# Editing a helical minibinder against a Pimelobacter DUF6891 protein

The binder covers a largely acidic surface on a DUF6891 domain-containing protein from Pimelobacter. Glutamates and aspartates line the helices and loops of this site, alongside glutamines, cysteines and a tyrosine.

Target sequence: MRPFWKKRPPVERPARPATTEAEVREHAEAVVHAGFLDLADAVEQVTEYFDGDGPPTARVEQIVRAAWAARAVAVGSGSGTDDHARLASAFAALAGDGIVGRMDFTCCQTCGHAEIDDERGPARDERGYTFFHQQDTERIADGRLYLAYGAFDREVAEEEIAGTVVDRLRAQGLTVAWDGETTSRIEVEIGDWRKPLPA

The binder has 80 residues and meets the target with two helices, the first of which supplies most of the contacts.

Starting binder sequence: NDEEDEEFAERIKQKAKKIRQHIRTLMHIEMEKVQRFLGSGEVTEEGTEEFMKQMAKRIKKNMKKTKKRIKALLEEVANH

All structures and outcomes here come from computation, and none has been measured in an experiment. Each round edits the parent sequence, meaning the best design so far, and is compared with it. Edits always refer to binder positions.

## Round 1: R24Q+E32R

On the binder's first helix, R24 lies against target C107 and C111 and forms a salt bridge with E115, while E32 only grazes target Y49. R24Q+E32R is expected to weaken the complex, so the parent sequence stays.

Q24 keeps target C107 and hydrogen-bonds to E115, but loses C111. R32 reaches target Q135 and E138. These new contacts may fail to make up for a poorer fit at position 24, although neither edit is tested alone.

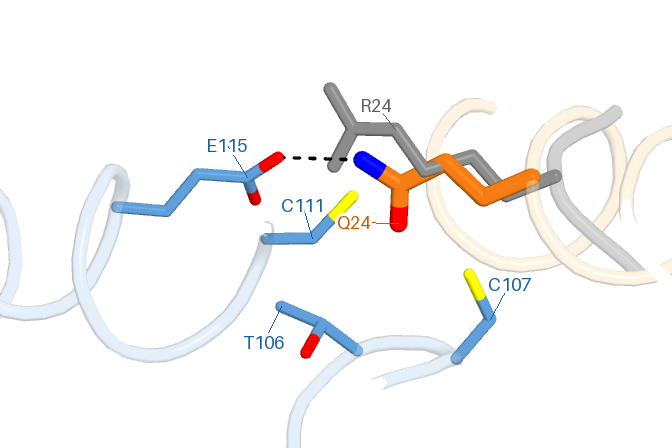
R24Q beside target T106, C107, C111 and E115, with the old side chain in gray, the new one in orange and target residues in blue. The close-ups each come from a single predicted structure, whose polar contacts are dashed; the discussion ignores those that don't recur across predictions.

## Round 2: Q21M+N62Q

Binder Q21, on the first helix, brushes target D104, T106 and Q134, and N62, on the second, hydrogen-bonds to target E48. The variant's predicted affinity is about the same, and the edits are not kept.

M21 rests on target T106, Q62 preserves the bond to E48, and the backbone of binder G41 gains a hydrogen bond to target R13. One amide apparently stands in for the other, while the added contacts seem to count for little.

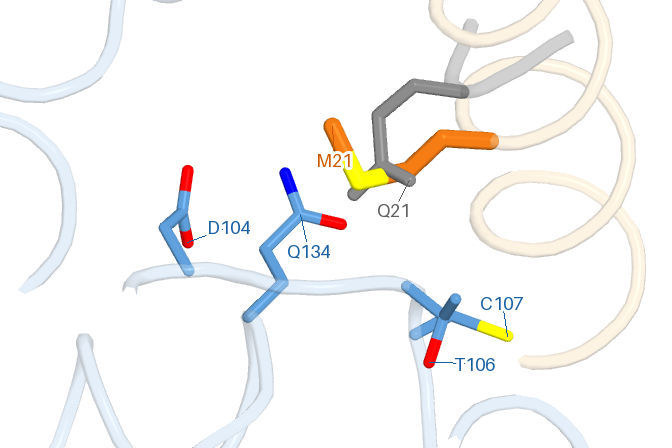
Q21M with target D104, T106, C107 and Q134.

## Round 3: R24E+L26E

Both edits are on the first helix, where R24 contacts target C107, C111 and E115, and L26 leans on target E48. The variant gives a large loss in predicted affinity and is dropped.

It cannot be placed reliably on the target. Repulsion is a likely cause, since the new carboxylates would face target E115 and E48.

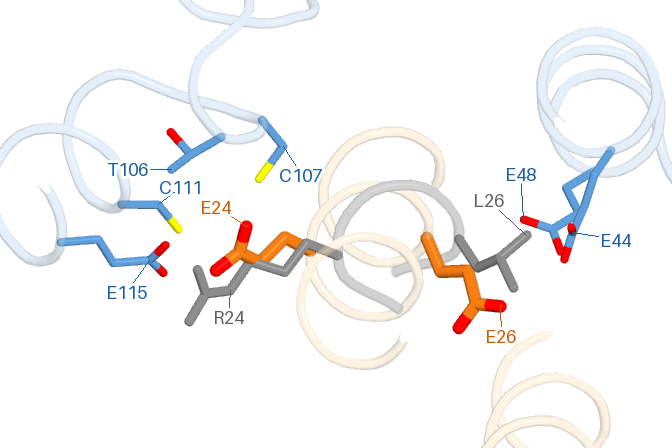
R24E+L26E with target E44, E48, T106, C107, C111 and E115.

## Round 4: R24Y+K61F

Aromatic rings replace binder R24, which pairs with target E115, and second-helix K61, which pairs with target E48 and D51. Placed in the parent sequence, these edits shift predicted binding sharply for the worse and are discarded.

No dependable binding geometry emerges. Removing positive charge from both helices while adding bulk probably suits this acidic surface poorly.

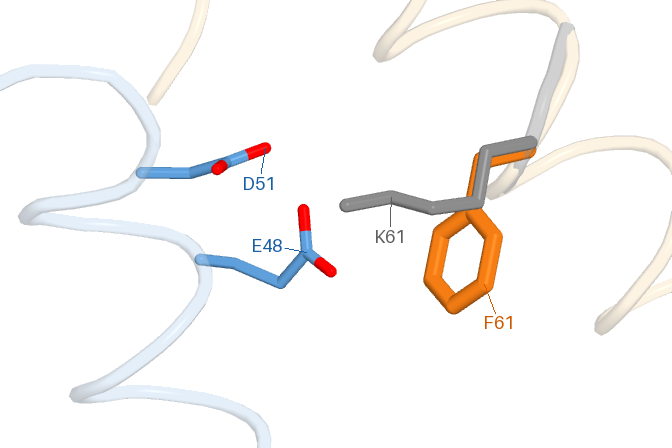
K61F, drawn on the parent's pose, with target E48 and D51.

## Round 5: Q21M+I29T+R58E

Binder Q21 lightly touches target D104, T106 and Q134. First-helix I29 sits against target E48 and Y49, and second-helix R58 against target D51. This form is predicted to perform far worse than the parent sequence, which stays.

Its position on the target is uncertain. Q21M is tolerated in round 2, so suspicion falls on E58, which would put a like charge beside target D51, and on the smaller, more polar T29.

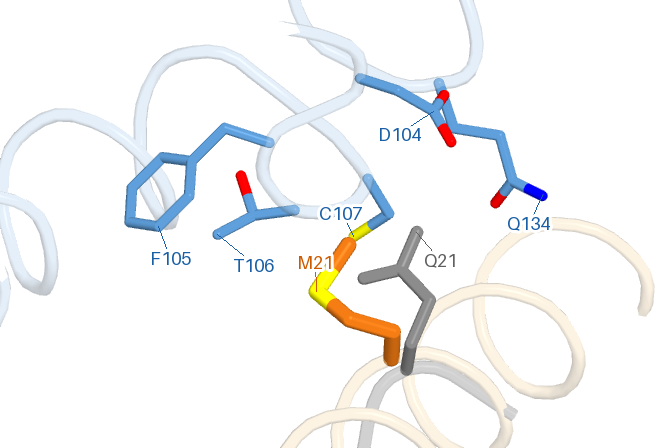
Q21M, drawn on the parent's pose, with target D104, F105, T106, C107 and Q134.

## Round 6: Q21N+I29H+E42L

Binder Q21 has only its glancing contacts, I29 lies on target E48 and Y49, and E42, in the binder's loop, skims target R16. The edits are expected to leave the strength of the complex about unchanged and are not carried forward.

The binder shifts on the surface. N21 finds no lasting partner, H29 meets target Q45 and Y49, and L42 settles against target R16. Elsewhere, binder H22 gains a hydrogen bond to target E48, while K18 loses its salt bridge to target D38. Gains and losses plausibly cancel.

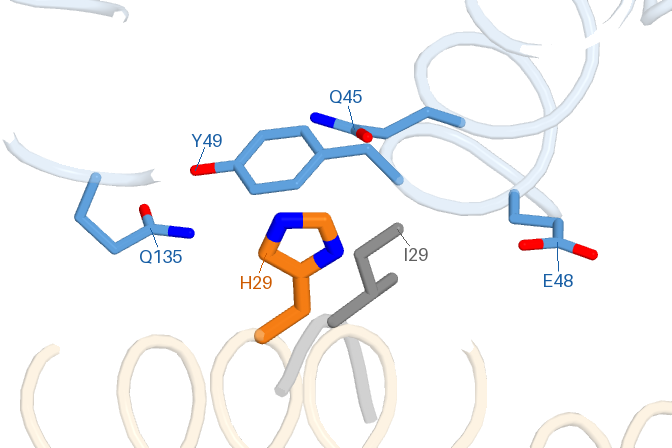
I29H with target Q45, E48, Y49 and Q135.

## Round 7: H22K+L26S+K67L

On the first helix, H22 touches and hydrogen-bonds to target D41, and L26 leans on target E48. Second-helix K67 has no steady partner on the target. The variant gives a large gain in predicted affinity and becomes the parent sequence.

K22 forms salt bridges with target D41 and E44, S26 hydrogen-bonds to target E48, and L67 still makes no steady contact. A full positive charge and a small hydroxyl probably match these carboxylates better than histidine and leucine do, even though binder K61 and K65 lose their salt bridges to E48. The share of each edit is unknown.

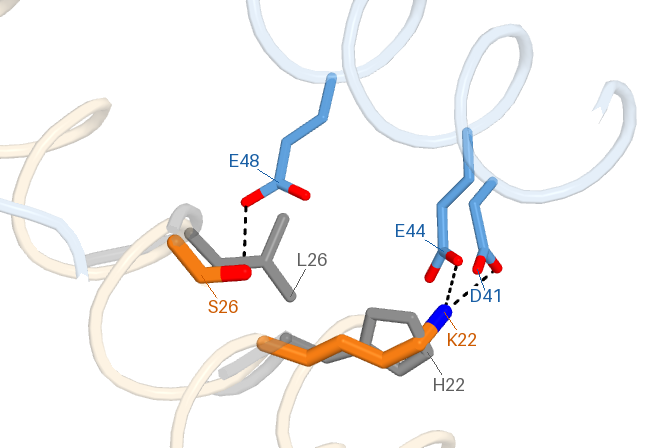
H22K+L26S with target D41, E44 and E48.

## Round 8: H28Q+N62D

Binder H28, on the first helix, rests on target Q135 and hydrogen-bonds to it, while N62 hydrogen-bonds to target E48. The variant's predicted affinity decreases, and it is set aside.

Q28 hardly reaches Q135, D62 brings a negative charge close to E48, and binder T25 loses its packing against target Q45. Both looser contact and repulsion may contribute.

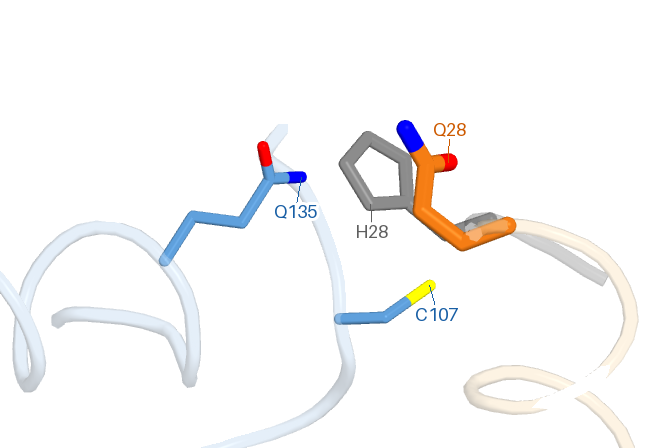
H28Q with target C107 and Q135.

## Round 9: E32R+K33R

In the current parent sequence, first-helix E32 and K33 both lie against target Y49. E32 hydrogen-bonds to it, and K33 bonds to the target backbone at E48, Y49 and D51. The variant shows a loss in predicted affinity and is not kept.

R32 retains the Y49 contacts. R33 keeps the backbone bonds to E48 and Y49, but loses D51 and the packing on Y49, and binder R58 also comes off D51. The broad guanidinium group may fit this stretch of backbone less well than lysine's compact amine.

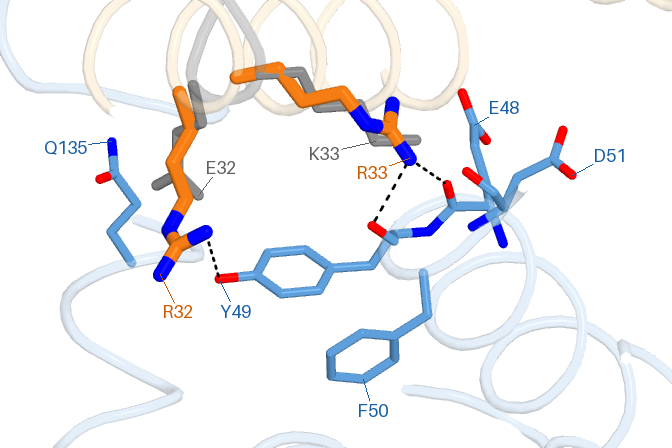
E32R+K33R with target E48, Y49, F50, D51 and Q135.

## Round 10: E32D+K33M+R69M

Binder E32 and K33 hold target Y49 and the nearby backbone, and second-helix R69 forms a salt bridge with target E44. In the parent sequence, these edits cause a large unfavorable shift in predicted binding, so they are dropped.

The variant has no reliable placement. Methionine cannot supply the polar bonds of K33 or R69, and the shorter D32 may fall short of Y49, which together could explain the loss.

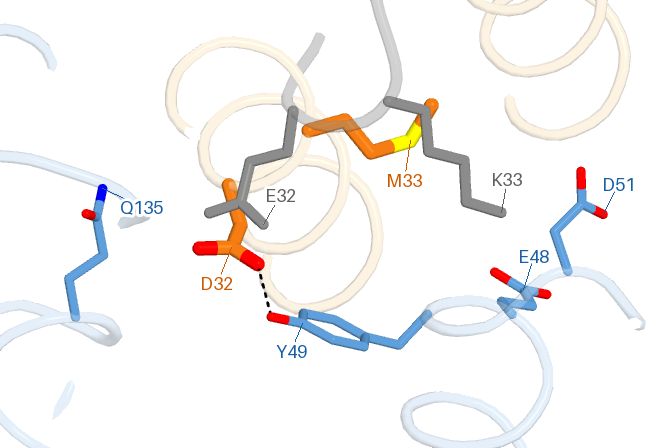
E32D+K33M with target E48, Y49, D51 and Q135.

## Round 11: Q21R+E50K

Binder Q21 now rests on target T106, while second-helix E50 makes no lasting contact with the target. This form is predicted to perform better than the parent sequence and replaces it.

R21 forms a salt bridge with target D104 and hydrogen-bonds to its backbone and to target Q134. Arginine's reach and charge are the likeliest explanation. K50 has no steady partner, but its charge reversal could also help near an acidic target.

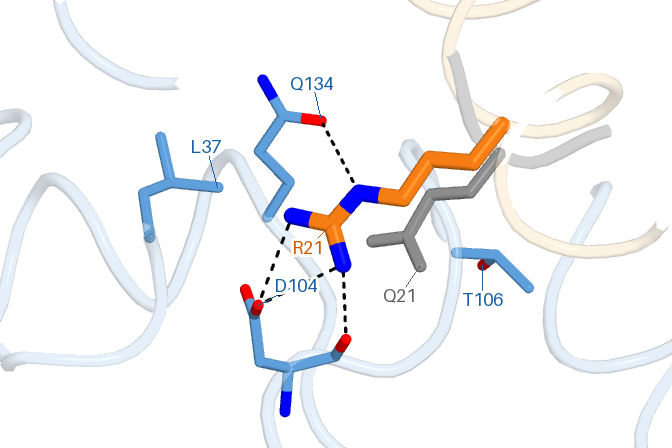
Q21R with target L37, D104, T106 and Q134.

## Round 12: R24Q+T25F

Binder R24 contacts target C111 and E115. Its neighbor T25 sits against target Q45 and hydrogen-bonds to Q134. R24Q+T25F is expected to weaken the complex and is not carried forward.

Q24 hydrogen-bonds to E115, and F25 keeps Q45 but has no hydroxyl for Q134. Binder R21 leaves target D104 for T106 and E115, and E32 loses its hydrogen bond to target Y49. The edits seem to disturb a polar network that extends beyond their own positions.

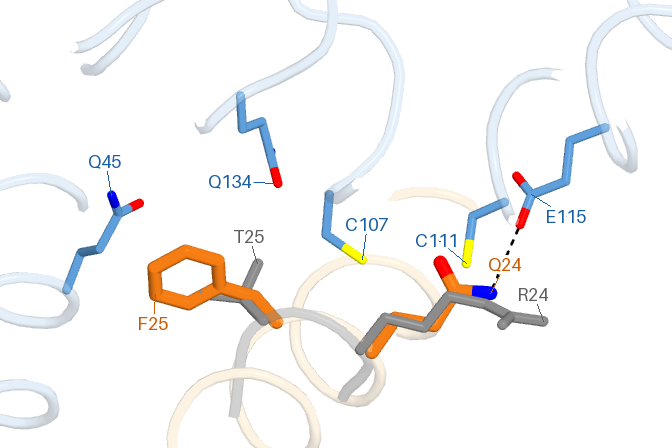
R24Q+T25F with target Q45, C107, C111, E115 and Q134.

## Round 13: R24H+N62Y

Binder R24 touches target C111 and pairs with E115, while N62 hydrogen-bonds to target E48. The variant's predicted affinity is roughly maintained, and the parent sequence stays.

H24 gives up the salt bridge but lies against both target C107 and C111. Y62 rests on target E48, and binder K65 regains its salt bridge there. These contacts appear to offset the lost bonds, suggesting that position 24 can do without arginine's charge.

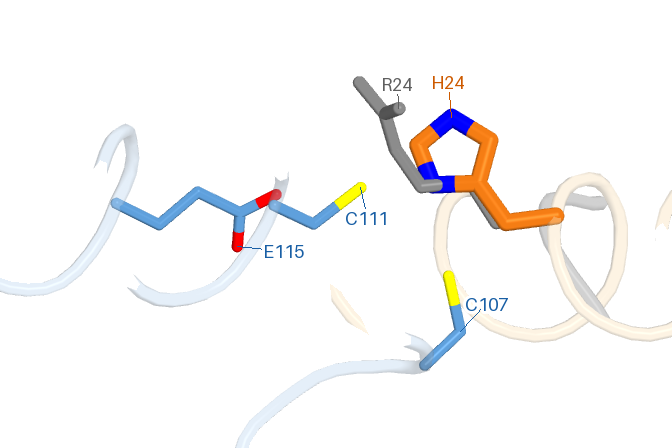
R24H with target C107, C111 and E115.

## Round 14: K22L+I29V+R58K

Binder K22 bridges target D41 and E44, I29 covers target E48 and Y49, and R58 leans on target D51. The variant shows a large loss in predicted affinity and is discarded.

No trustworthy pose is found. Leucine in place of the charged K22 is the most obvious suspect, although the two conservative edits could also cost some packing.

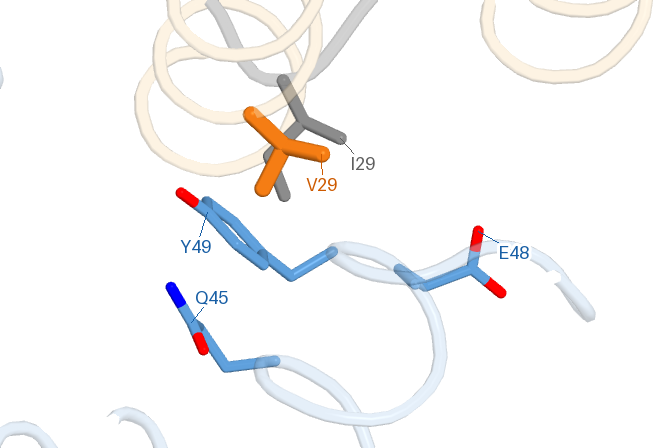
I29V with target Q45, E48 and Y49.

## Round 15: R21H+E32P+R69Q

Binder R21 engages target D104 and Q134, E32 bonds to target Y49, and R69 pairs with target E44. Placed in the parent sequence, the edits make predicted binding much less favorable and are not kept.

The new contacts cannot be assigned with confidence. Both arginine salt bridges are probably lost, and proline may distort the first helix.

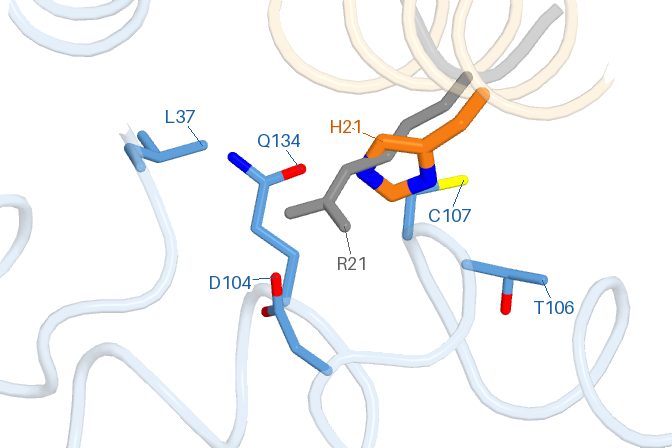
R21H with target L37, D104, T106, C107 and Q134.

## Round 16: R24H+N62Y+T66H

Binder R24 contacts target C111 and E115, N62 bonds to target E48, and second-helix T66 has no steady partner. This form is predicted to perform better than the parent sequence, and all three edits are kept.

As in round 13, H24 lies on target C107 and C111, and binder K65 pairs with target E48. Y62 now rests on target D51 as well as E48 and hydrogen-bonds to D51. T66H is the only difference from that round, so it appears to tip the balance in this background. H66 merely grazes target E44, however, so its own contacts do not explain the gain, and it may act indirectly through Y62.

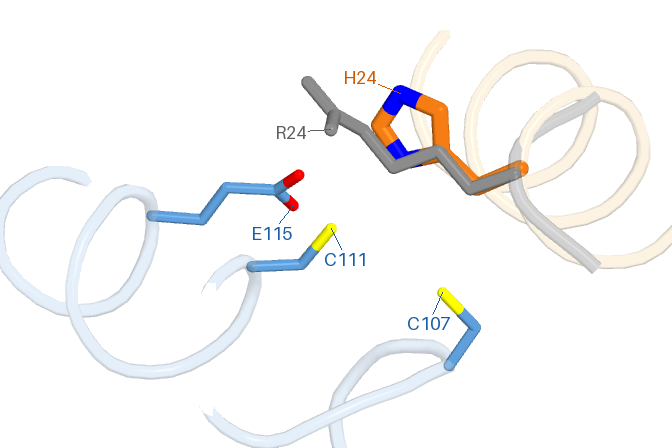
R24H with target C107, C111 and E115.

## The resulting design

The best design overall comes from round 16 and is predicted to bind far better than the starting sequence. It carries H22K+L26S+K67L, Q21R+E50K and R24H+N62Y+T66H, and its interface is modelled with confidence.

Final binder sequence: NDEEDEEFAERIKQKAKKIRRKIHTSMHIEMEKVQRFLGSGEVTEEGTEKFMKQMAKRIKKYMKKHLKRIKALLEEVANH

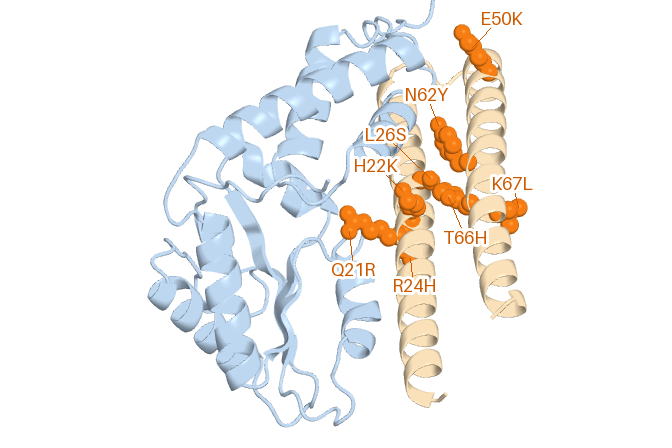
The whole final complex, with the target in pale blue, the binder in pale orange and side chains that differ from the start as orange spheres.

## What this target wants from a binder

The predictions favor positive charges and hydrogen-bond donors placed within reach of the target's carboxylates. On the binder's first helix, that means arginine at 21 for target D104, lysine at 22 for D41 and E44, and serine at 26 for E48. Binder K13, K17, K18 and R20 extend the pairing across target D118, E119, D41 and E115. From the second helix, K61, K65 and R69 cover target D51, E48 and E44.

Elsewhere, the favored side chains offer a close fit and hydrogen bonds. Binder H24 lies on the target's cysteines, T25 bonds to target Q134, and H28 to Q135. Binder I29, E32 and K33 hold target Y49 and the neighboring backbone. Binder Y62 spans target E48 and D51, with a predicted gain when H24 and H66 accompany it.

The predictions disfavor new acidic residues facing target carboxylates, as at binder 24, 26, 58 and 62. They also argue against nonpolar replacements for the basic residues at 22, 33, 61 and 69, a bulky ring at 25, arginine at 32 or 33, and proline within the first helix. Every round combines edits, so these preferences for single positions remain inferences.